Student: A tyrosine in a loop of enolase lies against several side chains of a 93-residue minibinder. What does the site around it want?

The enolase target, possibly a single domain: MSTLPRRFEILLVPEHVEDRGGAAVEDSAVRTAVVETTGERGASGYPRYAGHGIVADVDPETRTVEALLVDGSELDYGLTALVRDWEPG

The starting binder: GIYETIAYLKNKKTGKAEELAKFEVAASSFYEAAELSLEVVISILEERGKRVRLLSFEPHEQPPNSKKSNYALADLEVDGEIFRLYMFFRRIN

In silico complex, binder last:
Amino acid sequence: MSTLPRRFEILLVPEHVEDRGGAAVEDSAVRTAVVETTGERGASGYPRYAGHGIVADVDPETRTVEALLVDGSELDYGLTALVRDWEPG
Amino acid sequence: GIYETIAYLKNKKTGKAEELAKFEVAASSFYEAAELSLEVVISILEERGKRVRLLSFEPHEQPPNSKKSNYALADLEVDGEIFRLYMFFRRIN
């Protein structure tokens, strides 16, 4: 039985860097936030995480964002959301 | 046509980024829209009392069948600090 992560880091990055390496992604991020599990699933069927104005349904196995709100709205065009594991220390 | 532009400005030293503006420009091509949008961004910063110098400007048009947005990158010196400008475009007319 796997335990769902309590936290993820969400990065909002330009679409053109989506497929590049981690340093390029981090250098290009226009917003970064740590989100915490809400303990519920979104309408997407995936676990919902929230924090800092971001609400994200995340597939924890693939580390993909399946639904997203940023400050209550859809993500701006030209941006995409990426998920990273969050582990302090 | 009419292009919507979303502009983000990221401080290259601190890594902090903010949405600077959303606006529309009337242009006959993406490249014209990118140039006009850059002028709008510089004007916004100058109205806020900033001294701005353009260091580089790179518009990037996506292939016709791409689902990704056209974008443009610029490096700006703003009151002596270096920022990366990201502009994303959508034709709405």

Tutor: That tyrosine is target Y77, in a loop with D76 and G78. The target also offers nonpolar P14, V30 and L79, polar E15 and H16, and backbone from E26 to A29. I mark enolase residues as the target's; all others are the binder's. Every structure and effect on binding here is a computed prediction, not a measurement.

Student: Y8, on strand 1, rests against target V30 and L79 and hydrogen-bonds to target D76. Is Y to F at position 8 harmful or helpful?

Tutor: Very harmful, the prediction says. The mutant has no reliable placement on the target, so its contacts are unknown. Only the hydroxyl is removed, which suggests that it matters, though not necessarily through that bond alone.

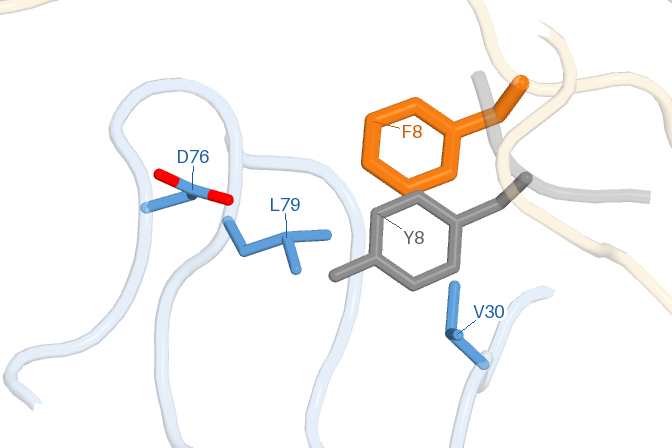
Y to F at position 8 beside target V30, D76 and L79, with the old side chain gray, the new one orange and target residues blue. Only one of the repeated predictions is pictured each time, with dashes for its possible hydrogen bonds; some don't hold up in repeat predictions, and the text doesn't count them.

Student: A17, on strand 2, touches target V30. Tighter or looser binding after A to W at position 17?

Tutor: Looser, as modelled. W17 still touches target V30, but Y8 loses both that residue and its bond to target D76. The bulky ring probably displaces the tyrosine.

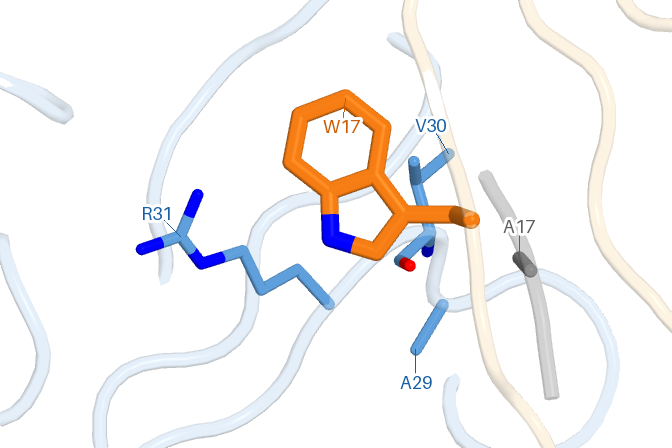
A to W at position 17, with target A29, V30 and R31.

Student: S43, on helix 1, has no lasting contact with enolase. True or false: S to E at position 43 strengthens binding.

Tutor: False; predicted binding is essentially unchanged. E43 finds no partner either, and although Y86 slips off target V30, the effect is negligible. The starting sequence remains the working design.

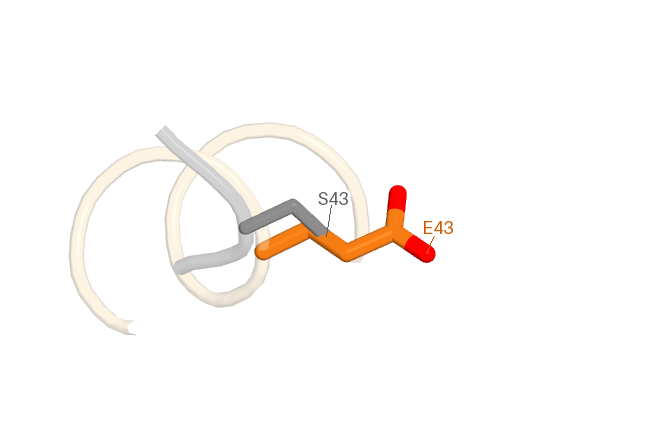
S to E at position 43, with no target residue near enough to show.

Student: E19, on strand 2, sits near the like charge of target D76, and R90, on strand 5, leans on target Y77. Do E to D at position 19 and R to M at position 90 together harm or help?

Tutor: They harm predicted binding greatly. No trustworthy arrangement of the complex emerges, so contacts cannot explain the loss, and this pair alone cannot tell us which mutation is responsible.

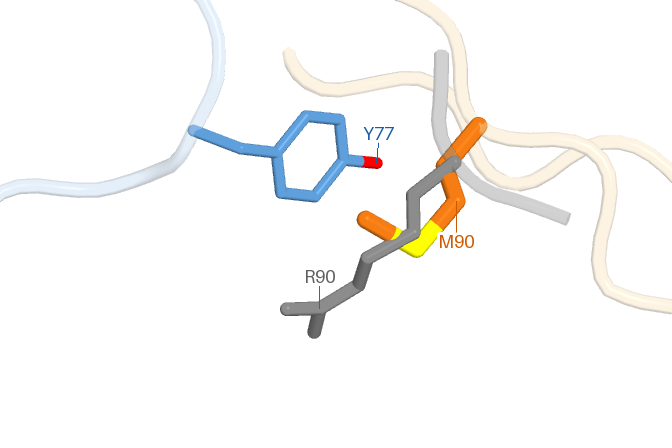
R to M at position 90, with target Y77.

Student: Back to A17, against target V30. Tighter or looser after A to L at position 17?

Tutor: Much looser in the prediction, with no dependable binding position. Like tryptophan, leucine may crowd a spot suited to a methyl group. Size is not the whole story, since the larger tryptophan does less damage.

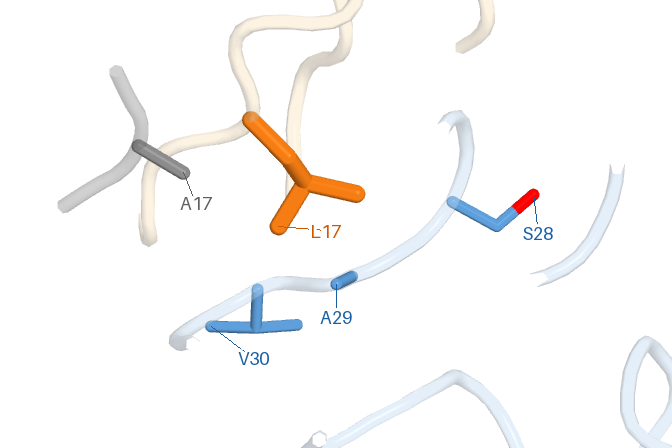
A to L at position 17, with target S28, A29 and V30.

Student: T5, on strand 1, grazes target Y77, while loop residue K68 lies against target E15 and bonds to its backbone. True or false: T to V at position 5 with K to N at position 68 strengthens binding.

Tutor: False; computed binding gets far weaker. The complex is too uncertain to read contacts from, and the two mutations cannot be judged separately.

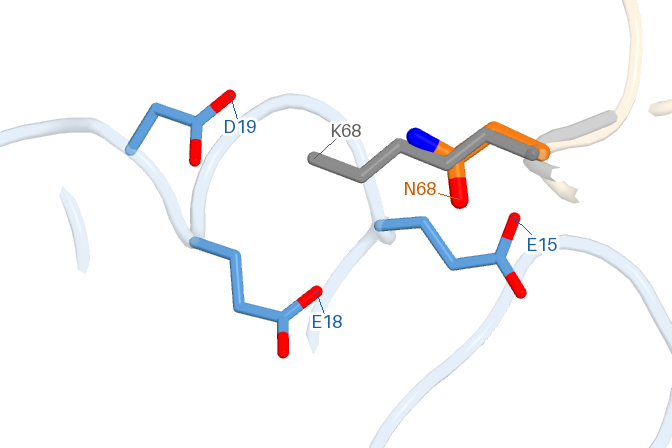
K to N at position 68, with target E15, E18 and D19.

Student: F88, on strand 5, covers target P14, Y77, G78 and L79. Is F to I at position 88 harmful or helpful?

Tutor: Harmful, going by the prediction. I88 keeps the rest but misses target P14, and Y86 loses target V30. Isoleucine is hydrophobic too, but it seems to take a broad ring to span this patch.

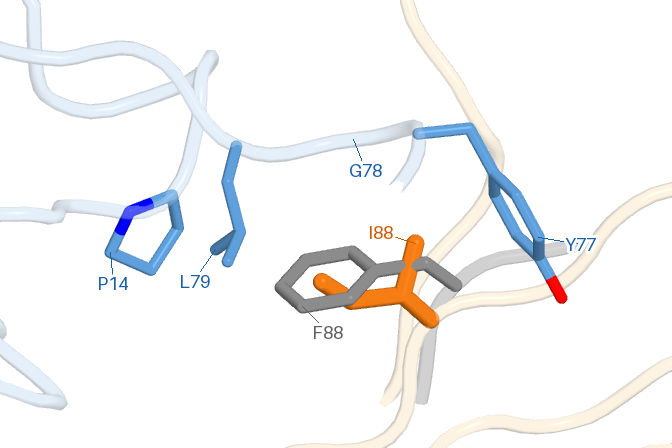
F to I at position 88, with target P14, Y77, G78 and L79.

Student: K16, on strand 2, has no stable target contact, and L73, on strand 4, only brushes target H16. Tighter or looser after K to E at position 16 and L to E at position 73?

Tutor: Tighter, as predicted for the pair, so both enter the working design. E73 hydrogen-bonds to target H16, Y86 gains a bond to target S28, and E16 stays unengaged. A carboxylate is a plausible partner for a histidine's ring NH, but neither mutation is tested alone.

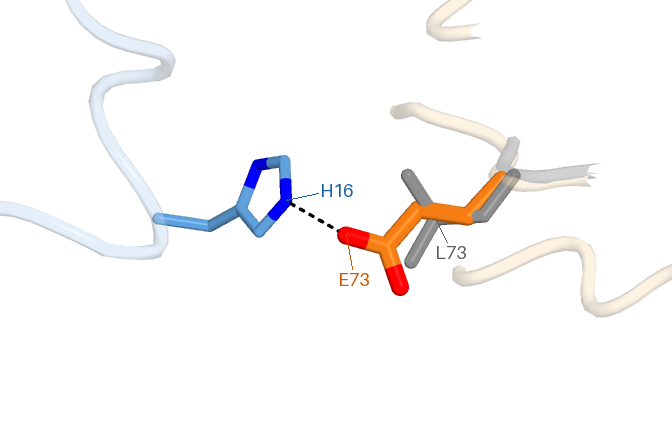
L to E at position 73, with target H16.

Student: F89, on strand 5, scarcely reaches target Y77. True or false: F to Y at position 89 strengthens binding.

Tutor: False; modelled binding stays about level, and F89 is retained. Y89 is just as marginal, so its hydroxyl appears to add nothing. E4 loses contacts with target Y77, and S69 its bond to target G78, without evident cost.

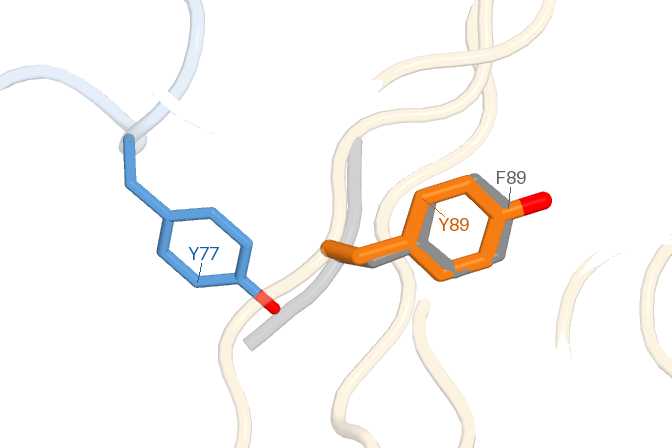
F to Y at position 89, with target Y77.

Student: A17 meets target V30, and F88 spans target P14 and Y77 to L79. Are A to S at position 17 and F to N at position 88 harmful or helpful?

Tutor: Severely harmful, according to the prediction. Yet new hydrogen bonds reach the target backbone: S17 to target V30, N88 to target Y77, and Y86 to target G78. Meanwhile N88 gives up target P14 and L79, and E4, K10 and S69 lose contacts. Polar bonds seem a poor exchange for nonpolar packing here, though either mutation may contribute.

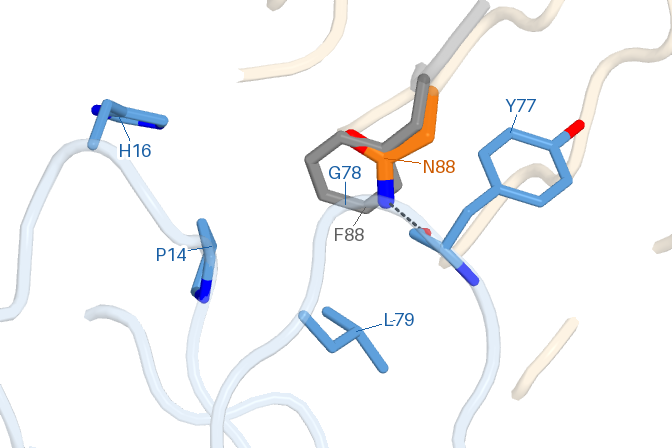
F to N at position 88, with target P14, H16, Y77, G78 and L79.

Student: I6, on strand 1, presses against target D76 and Y77, and R90 against that same tyrosine. Tighter or looser after I to L at position 6 and R to A at position 90?

Tutor: Looser, by the computation. Both new residues keep the same partners, so the contacts do not explain it. Different branching or a much shorter side chain might fit less snugly around target Y77.

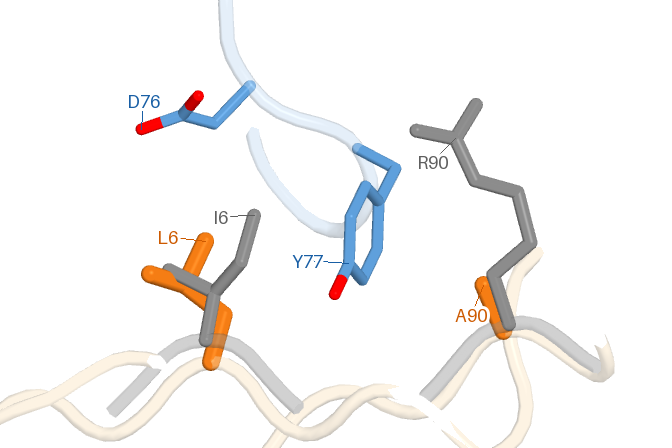
I to L at position 6 and R to A at position 90, with target D76 and Y77.

Student: K10, on strand 1, bonds to the backbone of target E26, D27 and A29, and lies against the latter two. True or false: K to R at position 10 strengthens binding.

Tutor: False; expected binding hardly moves, so K10 stays. R10 makes the same bonds while resting on target D27 and S28, and S69 loses its bond to target G78. Either long, positive donor seems able to serve this stretch of backbone.

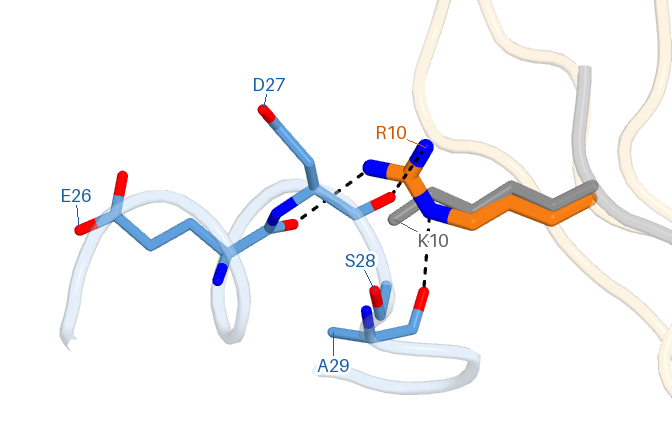
K to R at position 10, with target E26, D27, S28 and A29.

Student: Loop residue S69 bonds through its backbone to target E15, and also to the backbone of target G78. R90 flanks target Y77. Are S to P at position 69 and R to K at position 90 harmful or helpful?

Tutor: Harmful, in the prediction. K90 still meets target Y77, while P69 touches target G78 but makes neither bond. Proline lacks a backbone NH and stiffens a loop, which could explain the loss, though the lysine may share the blame.

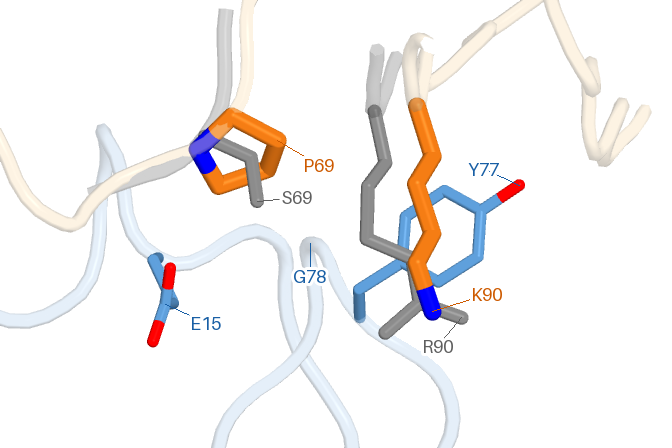
S to P at position 69 and R to K at position 90, with target E15, Y77 and G78.

Student: With E16 and E73 in place, F88 still covers target P14, Y77, G78 and L79. Tighter or looser after F to I at position 88 in this setting?

Tutor: Predicted to be looser again. I88 now misses target P14 and L79, Y86 loses target V30, and S69 its bond to target G78. Salt bridges appear from K68 to target D19 and from E73 to target R20, but apparently cannot make up for the ring.

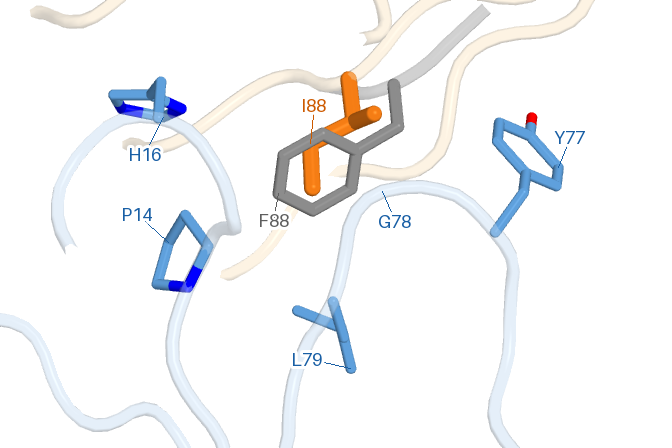
F to I at position 88, with target P14, H16, Y77, G78 and L79.

Student: Y86, on strand 5, lies across target P14, H16, S28 and V30 and bonds to that serine. S69 links target E15 and G78. True or false: S to P at position 69 with Y to T at position 86 strengthens binding.

Tutor: False; modelled binding gets much weaker. P69 again trades its bonds for a touch on target G78, and T86 only skims target P14 and H16. F88 picks up target H16, while Y8 loses its bond to target D76. Threonine probably leaves a gap, but its effect is entangled with proline's.

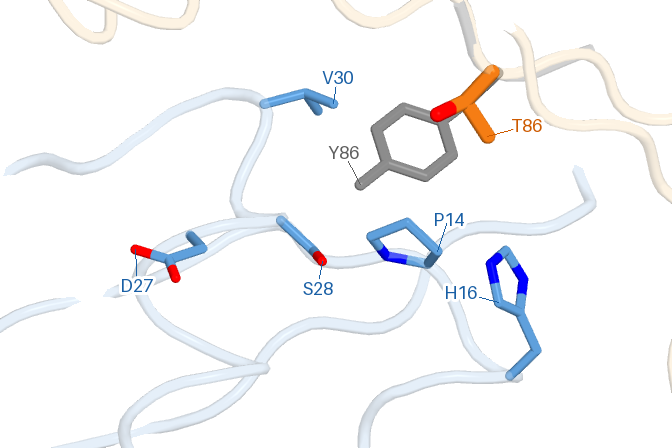
Y to T at position 86, with target P14, H16, D27, S28 and V30.

Student: E19 holds its negative charge near target D76. Is E to D at position 19, by itself, harmful or helpful?

Tutor: Neither, the prediction suggests, so it is not kept. The shorter D19 has no consistent target contact. Y8 loses its bond to target D76, so that bond looks dispensable here, perhaps offset by reduced repulsion. This also casts suspicion on M90 in the earlier pair, although the working design has since changed.

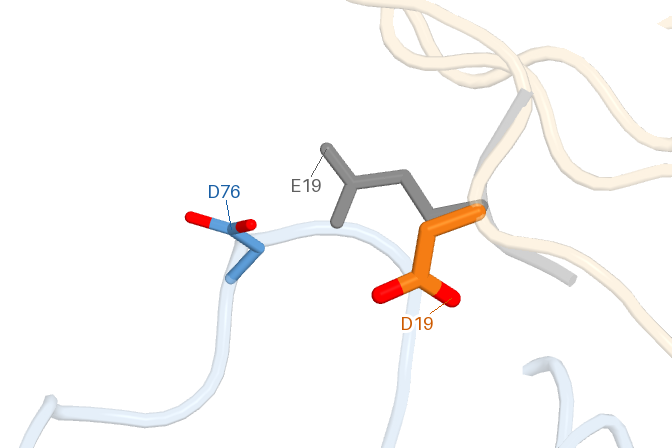
E to D at position 19, with target D76.

Student: S69 still has its bonds to target E15 and G78. Tighter or looser after S to V at position 69?

Tutor: Tighter, as computed, and V69 joins the working design. It gives up the bond to target G78 but keeps the backbone bond to target E15 and settles against target Y77. K68 gains a salt bridge to target D19. Valine likely adds nonpolar contact while preserving the backbone link that proline loses.

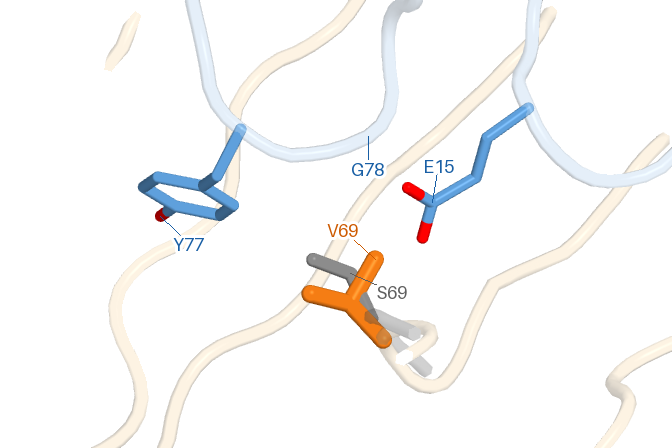
S to V at position 69, with target E15, Y77 and G78.

Student: S43 remains without a regular target partner. True or false: S to E at position 43 strengthens binding now.

Tutor: False; predicted binding is much the same, and the serine stays. No contacts change, presumably because this helix position lies away from the interface.

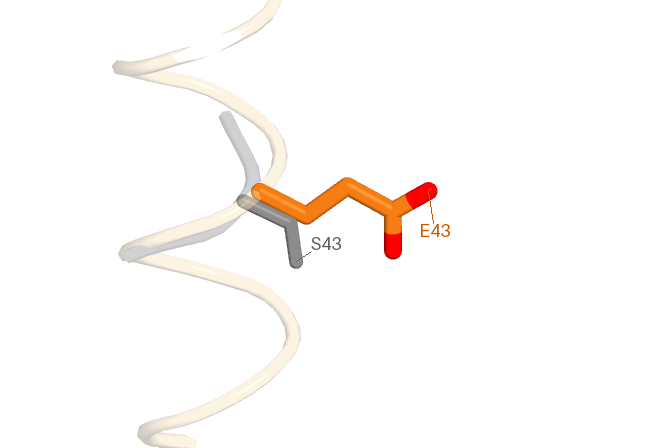
S to E at position 43, with no target residue within drawing range.

Student: E19 still faces the like charge of target D76. Is E to K at position 19 harmful or helpful?

Tutor: Helpful, by the prediction, and it is carried forward. K19 forms a salt bridge with target D76, while K22 loses its own bridge there and K68 loses the one to target D19. The gain probably comes from turning repulsion into attraction, which merely shortening the acid cannot do.

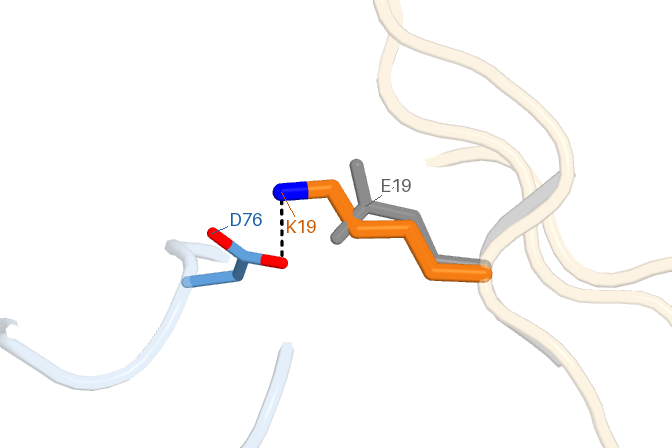
E to K at position 19, with target D76.

Student: Which design comes out best overall?

Tutor: The one carrying E16, K19, V69 and E73. It is predicted to bind far better than the start, with a confidently modelled interface.

Its sequence: GIYETIAYLKNKKTGEAEKLAKFEVAASSFYEAAELSLEVVISILEERGKRVRLLSFEPHEQPPNSKKVNYAEADLEVDGEIFRLYMFFRRIN

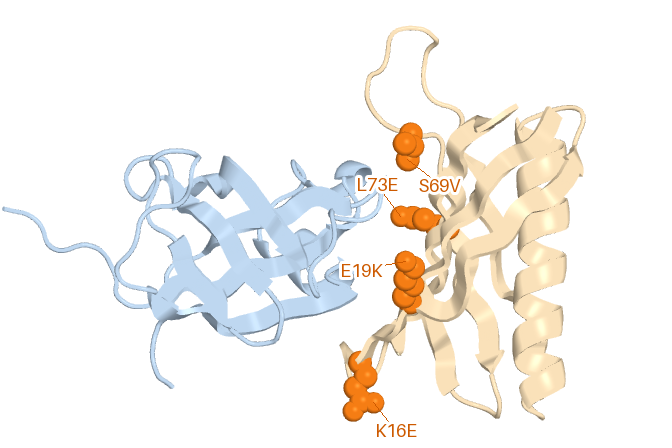
The final complex, with the target pale blue, the binder pale orange and side chains that differ from the start as orange spheres.

Student: So what does this target want from a binder?

Tutor: The predictions favor an aromatic center: F88 across target P14 and Y77 to L79, Y8 on target V30 and L79, and, on less direct evidence, Y86 over target P14, S28 and V30. Beside them, position 17 does best as a small alanine. Target Y77 is surrounded by E4, I6, R90 and a nonpolar V69 whose backbone still bonds to target E15.

Around that center, they favor complementary polar groups: lysine at 19 for target D76, lysine or arginine at 10 for the target backbone at E26, D27 and A29, and probably glutamate at 73 for target H16, though it only appears alongside E16. The changes tried at 43 and 89 offer nothing.

They argue against bulk at 17, removing the hydroxyl at 8, and giving up the ring at 88, even when new polar contacts appear. Paired mutations also counsel caution about proline at 69, shrinking Y86 and replacing R90.